# Nanobody design against a Variovorax DUF3658 domain-containing protein

Target sequence: MPRRCKVFGRIWPEADVHPGHASWGFRTMTDNDTFDTELSPAEREQVARLPESDLALIDAALLSQVTGQWRKVARVVGMAMLSMPDHTEDVPDAFFARRVALLVESGRLESQGDLRRMRFSEVRWRSA

Starting nanobody: EVQLVESGGGLVQAGGSLRLSCVASGITLRNRITAWYRQPPGNERDWVATILRRFTYYADSVKGRFTVSRDNAKNTLYLQMNSLEPEDTATYYCWDKKSNIWGQGTLVTVSS

Structure prediction before any mutation:
């Protein structure tokens, strides 16, 4: 059996705005498509109330998925979210993507690509 | 009460396709970690695929042949199985991680 690739990201831009569209056909995106890091007003209020301990858990989960080799942000976020405790289930994946961008900005990680789009960006540990 | 009800199993020839459904009630699947498992005759349950929001994850044995998906409007989890092999013969279960509830299963038999 040939090795099988993971199925990520085909639904990233479309799935956020079109629940229930499971079609493998891809609609052409417009210039005003939402980024993977976009939070709704309700989500912004929700994440603003997160205790520092949950932020630390999120960052630790993200960092645990990073290696010295380039890794897609979508993989880092998806694997981190699988590891999170149930009380964080309502934290949106867009917030995890924002935390990746903050870890890059703070100097913890190197990045390439567009961090606003999880399938089109990669991260790795910053060289010592 | 949380319930998961699988359907769509049956007898299919090798190389064929089948789509399984898992209808949920008592929970909303949209943000949940939910998965398909299978139990081959005489064996333990094996993980098949997981879905979490927009993310999907697959066991190596099914990558490229199986696709997990969710229809949030119908609150239904799907498993599209293509290029079926006799080794795929099993009872297939859906599972919700948070509630730790399993469906009752749907039998898939792949004949050679």
């Amino acid at each position: 059996m040939p090795r099988r690739c993971k199925v990520f990201g085909r639904i990233w831009p479309e799935a956020d705005v079109h629940p229930g569209h499971a079609s493998w056909g891809f609609r052409t995106m417009t210039d005003n498509d939402t980024f993977d890091t976009e939070l709704s007003p309700a989500e912004r209020e929700q994440v603003a109330r997160l205790p520092e301990s949950d932020l630390a858990l999120i960052d630790a989960a993200l960092l645990s998925q990073v290696t010295g080799q380039w890794r897609k942000v979508a993989r880092v976020v998806g694997m981190a979210m699988l590891s999170m405790p149930d009380h964080t289930e309502d934290v949106p994946d867009a917030f995890f993507a924002r935390r990746v961008a903050l870890l890059v900005e703070s100097g913890r990680l190197e990045s390439q690509g567009d961090l606003r789009r999880m399938r089109f960006s990669e991260v790795r540990w910053r060289s010592a | 009460e949380v319930q998961l009800v699988e359907s769509g199993g049956g007898l299919v020839q090798a190389g064929g396709s089948l789509r399984l459904s898992c209808v949920a009630s008592g929970i909303t699947l949209r943000n949940r970690i939910t998965a398909w498992y299978r139990q081959p005759p005489g064996n333990e349950r094996d993980w098949v695929a997981t879905i979490l929001r927009r993310f999907t994850y697959y066991a190596d044995s099914v990558k490229g042949r199986f696709t997990v998906s969710r229809d949030n409007a119908k609150n239904t989890l799907y498993l599209q199985m293509n290029s079926l092999e006799p080794e795929d013969t099993a009872t297939y279960y859906c599972w919700d991680k948070k509630s730790n509830i399993w469906g009752q299963g749907t039998l898939v038999t792949v004949s050679s």

The site on this DUF3658 domain-containing protein combines a largely nonpolar helical patch (A74, V77, G78, M79, M81, L82), acidic residues (D36, D86, E89, D90, D93) and a strand running from G25 to T28. The starting binder meets the patch mainly through CDR2, while CDR3 reaches the loop carrying target D86 and E89.

Numbering is sequential along each chain and follows no antibody scheme. All structures and outcomes here are computed, and none has been confirmed by experiment. Each variant is compared with the baseline, the best design so far.

## CDR2 at the helical patch

The variant combining R54G and Y57F is predicted to be strongly deleterious. Glycine gives up the salt bridges from binder R54 to target D36 and D93. Phenylalanine still lies against target G78, M79 and L82, but lacks the hydroxyl that bonded to the G78 backbone. The pose shifts, and either loss could contribute.

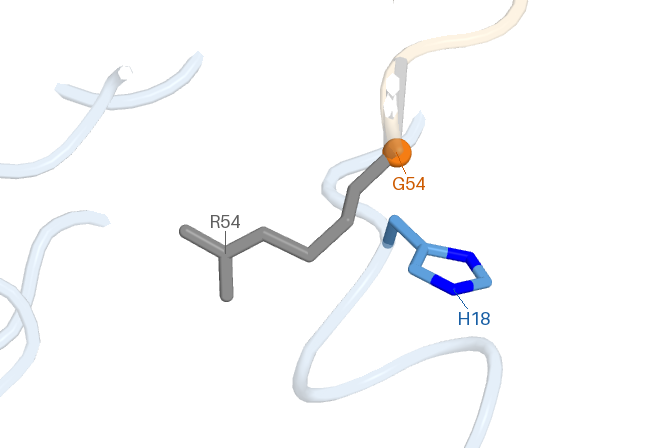
R54G near target H18, with the old binder laid onto the new pose (old side chain gray, new one orange, target residues blue). Only one of the repeated predictions is pictured each time, with dashes for its possible hydrogen bonds; the text follows the consensus of the predictions, so the two can differ.

R54S with Y57N underperforms badly in silico. No reliable pose emerges, so the new contacts are unknown. Both side chains are polar, but serine has no charge for the target aspartates and asparagine has no ring to cover the patch.

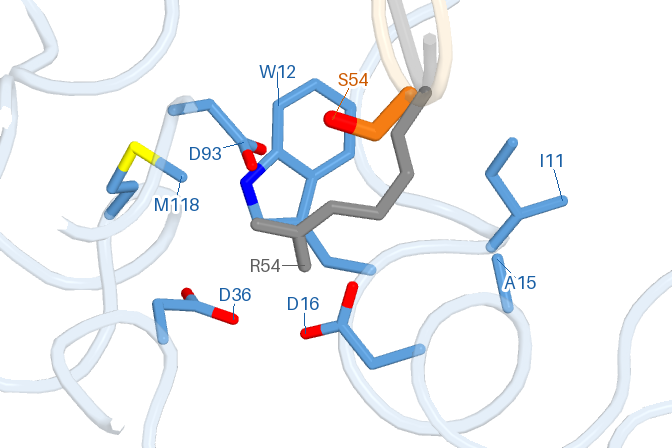
R54S, laid onto the baseline pose, with target residues including D36, D93 and M118.

## The acidic loop and neighboring contacts

I33T together with K97R is computed to be favorable, and both changes enter the baseline. Binder position 33 trades packing against target L82 for backbone and side-chain hydrogen bonds to E89. R97 keeps the salt bridge to target D86 and adds a bond to the M84 backbone, as arginine's several donors allow. The pose shifts, and binder R53 and K98 lose their links to target E89.

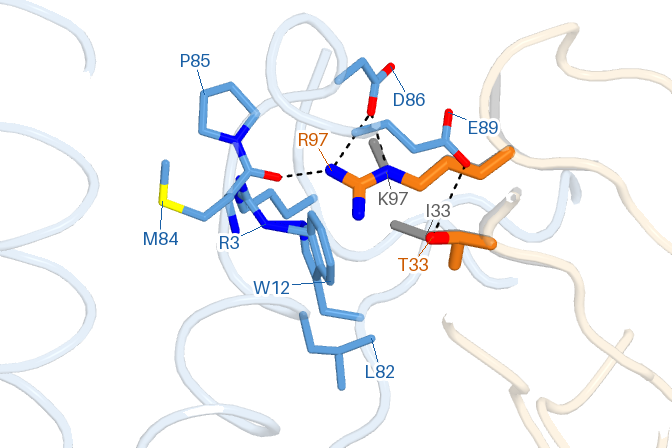
K97R and I33T with target L82, M84, D86 and E89, the old binder laid onto the new pose.

For F55Y with N100D, the predicted effect is strongly negative. Binder F55 sits among target F26, V77, G78, M81, D93 and M118, whereas N100 has no lasting contact. The variant cannot be placed with confidence. A hydroxyl may fit poorly in that mostly nonpolar pocket, or added negative charge may disfavor an acidic site.

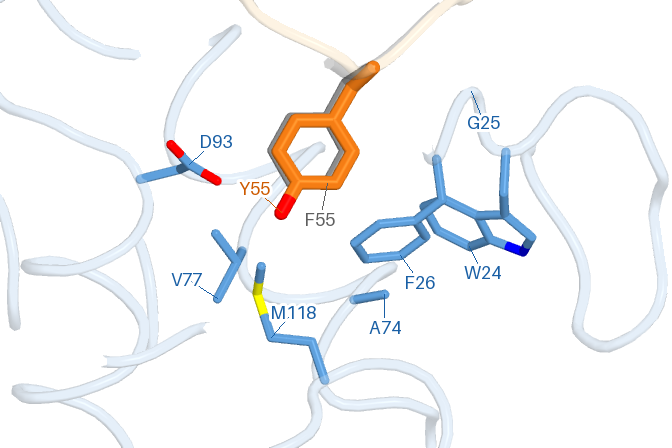
F55Y, laid onto the baseline pose, among target F26, A74, V77, D93 and M118.

Y58F plus K98R outperforms the baseline in silico and replaces it. Binder position 58, which only grazed target S23, now forms a backbone-to-backbone hydrogen bond with it. Position 98 exchanges a salt bridge to target D90 for packing and a salt bridge with E89. Binder D60 also comes to rest on target H21.

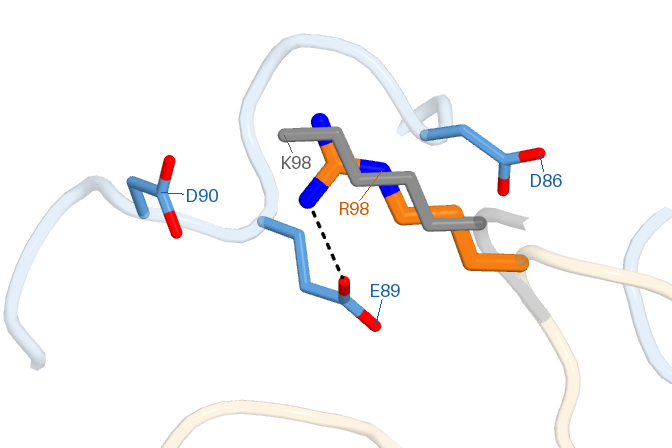
K98R beside target D86, E89 and D90.

## The CDR2 face and its flanks

Pairing R54G with F55V is computed to be highly unfavorable. In the baseline, binder R54 bridges target D36 and D93, packs against F26 and R27, and bonds to the R27 backbone, while binder F55 fills the adjacent pocket. The variant has no dependable pose, plausibly because charge and nonpolar bulk disappear together.

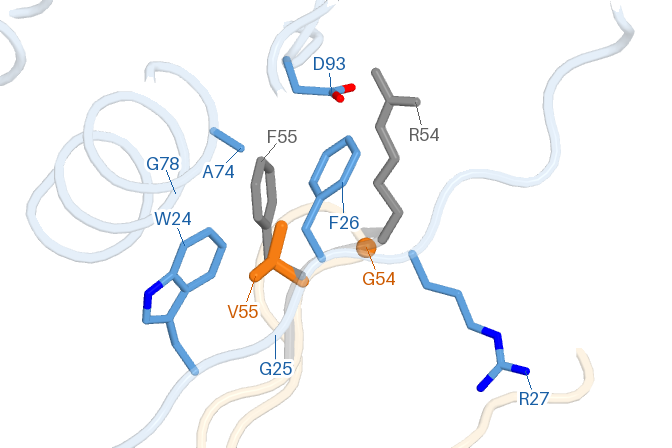
F55V and R54G, laid onto the baseline pose, near target F26, R27, G78 and D93.

L52M with R97P has a large negative predicted effect. The binder docks differently: position 52 moves from target M81 and L82 to V77, G78, D93 and M118, the pocket that binder F55 occupies in the baseline. P97 touches target L82 but cannot supply arginine's bonds to M84 and D86.

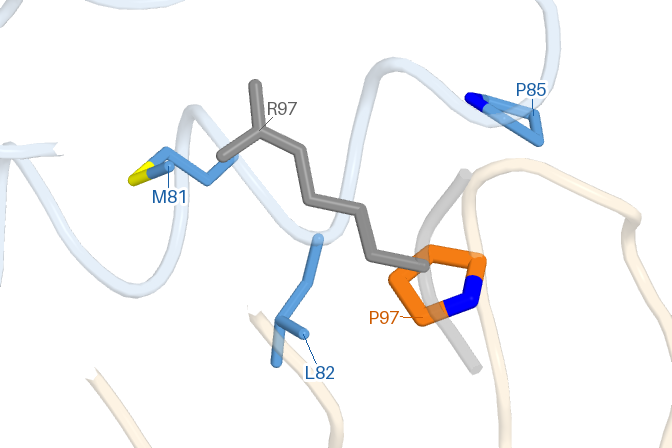
R97P with target M81, L82 and P85, the old binder laid onto the new pose.

R32G with F55Y underperforms by a wide margin in silico, and its placement is uncertain. Binder R32 only brushes target E89, whereas F55 is extensively packed. Both variants containing F55Y fare poorly, which casts suspicion on the hydroxyl, although neither isolates it.

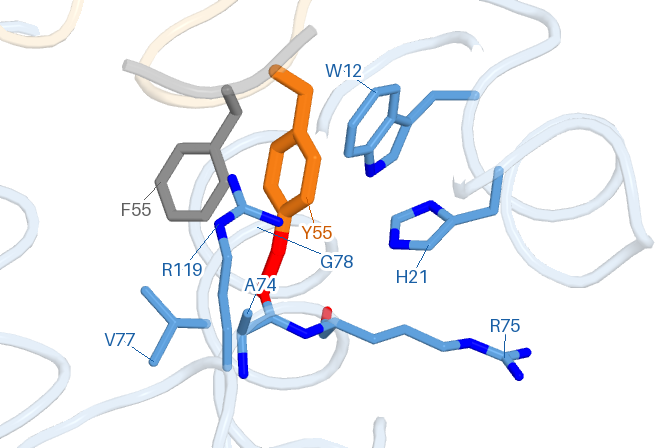
F55Y with target residues including A74, R75, V77 and G78.

Y57I and F58L together are predicted to be severely deleterious. Binder Y57 covers target W24, G78, M79 and L82 and bonds to the G78 backbone, while F58 pairs with the backbone of target S23. No trustworthy pose results. Smaller aliphatic side chains probably cover less surface, and isoleucine cannot replace the tyrosine hydroxyl.

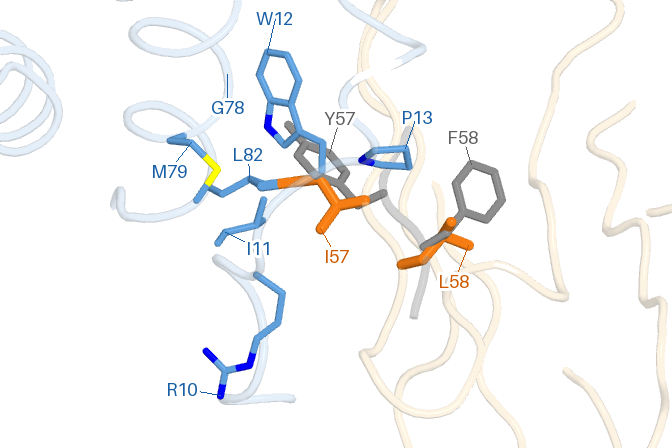
Y57I and F58L with target residues including W12, G78, M79 and L82.

## Charged contacts in CDR2 and CDR3

The predicted effect of R54E with W95I is sharply negative, and the pose is unresolved. In the baseline arrangement, glutamate would face target D36 and D93, likely turning attraction into repulsion. Binder W95 also loses the ring that rests on target P13.

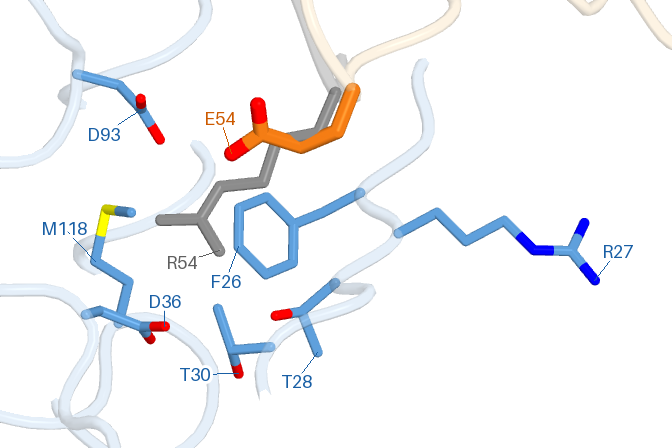
R54E, laid onto the baseline pose, near target R27, D36 and D93.

R97N with R98H is computed to be very unfavorable. The baseline arginines form salt bridges with target D86 and E89, and R97 also bonds to the backbone of target M84. Asparagine and histidine are shorter and largely uncharged, which may explain why no clear pose is found.

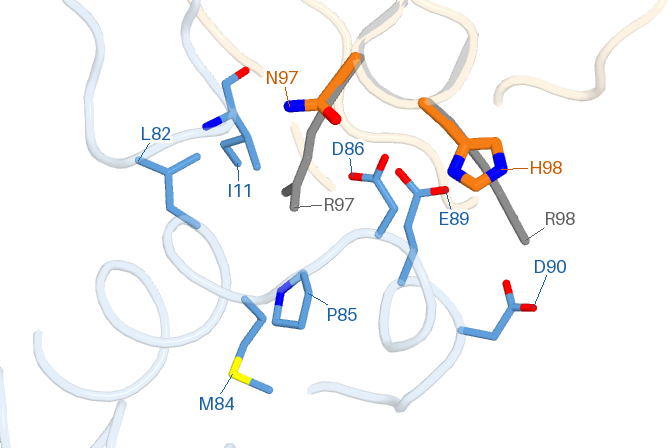
R97N and R98H, laid onto the baseline pose, near target M84, D86, E89 and D90.

T33S with R54L greatly underperforms in silico and yields no reliable geometry. Serine could in principle keep the backbone bond from binder position 33 to target E89. Leucine offers bulk but cannot pair with target D36 or D93, so lost charge is the likelier cause.

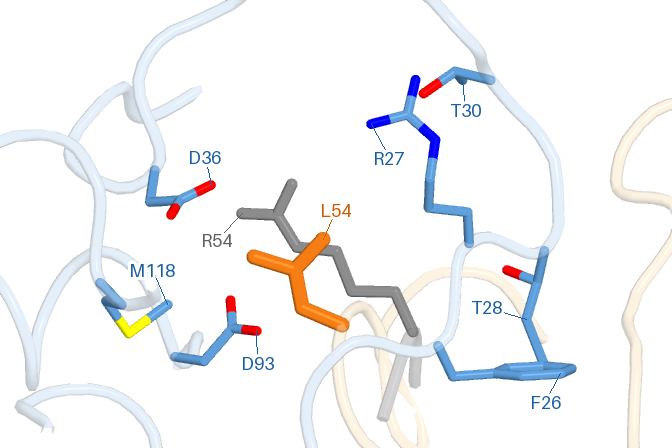
R54L with target F26, R27, D36 and D93.

## Along the target strand

T33Y with T56W is predicted to be neutral, so the baseline stands. Both positions keep their backbone bonds, to target E89 and G25 respectively. Y33 adds packing against target L82 and E89, and W56 against target G25, F26 and R27. Other contacts appear, while binder L52 leaves target L82. The contacts do not explain why this extra packing brings no gain.

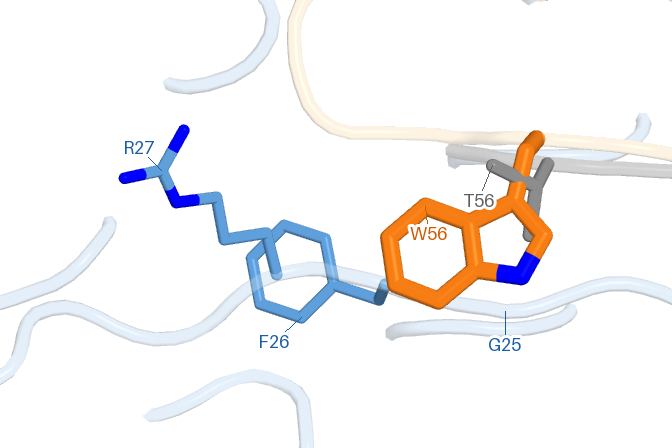
T56W beside target G25, F26 and R27.

F58Y with S99A performs about level with the baseline in silico and is not carried forward. Binder position 58 keeps its backbone bond to target S23, and position 99 has no stable contact either way. Binder R97 gains a bond to the backbone of target L82, while Y57 loses touch with target W24. Tolerance of the restored tyrosine suggests that K98R mattered more in the earlier pair.

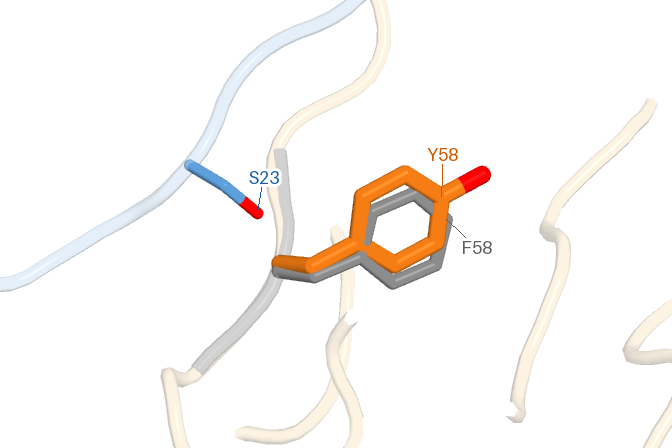
F58Y beside target S23.

R32L with T56M is predicted to be beneficial and becomes the baseline. Binder position 32 still only skims target E89. Position 56 moves its backbone pairing from target G25 to R27, and the flexible methionine lies along R27, T28 and M29. In the shifted pose, binder R54 pairs with the backbone of target M29 and binder W47 meets target W24, while binder F58 and D60 lose their contacts with target S23 and H21. The new strand alignment may account for the gain, though neither change is tested alone.

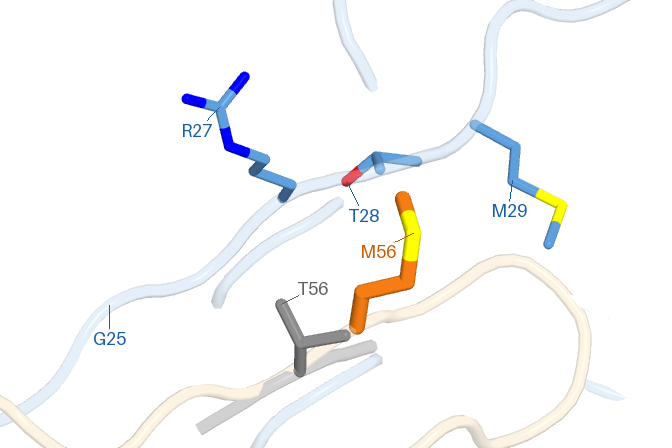
T56M with target G25, R27, T28 and M29.

## CDR3 at the loop, CDR2 at the helix

R97G with N100S has a strongly negative predicted effect and leaves the pose in doubt. Binder N100 has no persistent partner, so the likelier cost is losing the bonds from R97 to target M84 and D86, perhaps compounded by glycine's flexibility.

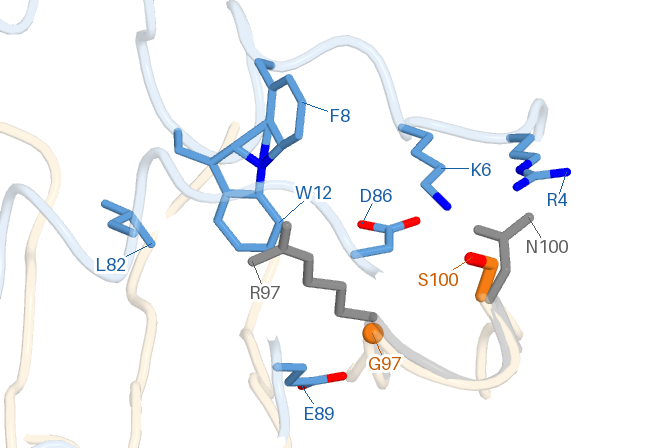
R97G and N100S, laid onto the baseline pose, with target L82, D86 and E89.

T50Y with Y57Q is computed to be highly unfavorable, with no credible placement. Binder T50 sits against target W12, where tyrosine may be too large. Glutamine can form hydrogen bonds, but probably cannot match the Y57 ring against target F26, G78, M79 and L82.

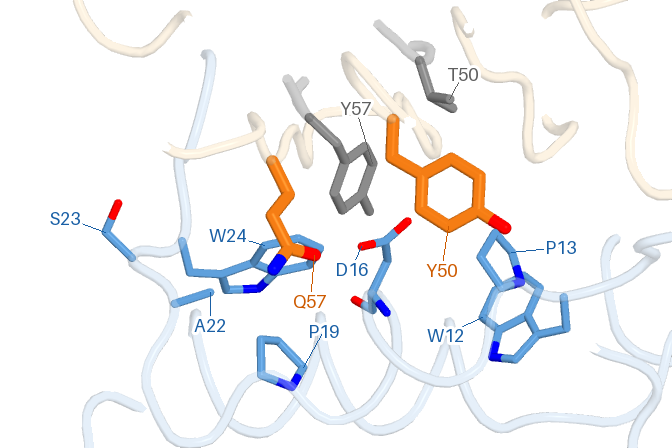
Y57Q and T50Y with target residues including W12, P13, S23 and W24.

## The whole interface

The best design carries R32L, I33T, T56M, Y58F, K97R and K98R. It far outperforms the starting nanobody in silico, and its interface is predicted with confidence.

Final sequence: EVQLVESGGGLVQAGGSLRLSCVASGITLRNLTTAWYRQPPGNERDWVATILRRFMYFADSVKGRFTVSRDNAKNTLYLQMNSLEPEDTATYYCWDRRSNIWGQGTLVTVSS

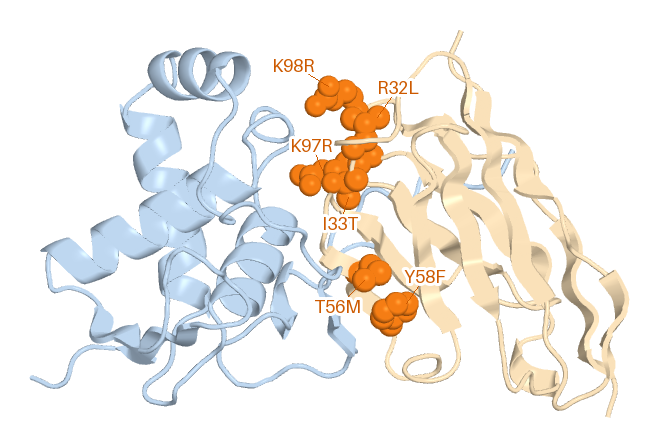
The final complex, with the target pale blue, the binder pale orange and side chains that differ from the start as orange spheres.

The predictions favor a binder centered on CDR2. Arginine at 54 meets target D31, D36 and D93, phenylalanine at 55 fills the mostly nonpolar pocket, and tyrosine at 57 offers both a ring and a hydroxyl at target G78. Binder L52 covers target M81 and L82. The backbones of binder positions 54, 56 and 58 pair with target M29, R27 and G25, with methionine at 56 adding packing.

At the target's acidic loop, the predictions favor arginines at binder positions 97 and 98, supported by hydrogen bonding from position 33. Positions 33, 56 and 58 appear to tolerate some variety. Because changes come in pairs, individual preferences remain inferences, but the predictions argue against removing positive charge at 54, 97 or 98, shrinking or hydroxylating F55, and replacing Y57.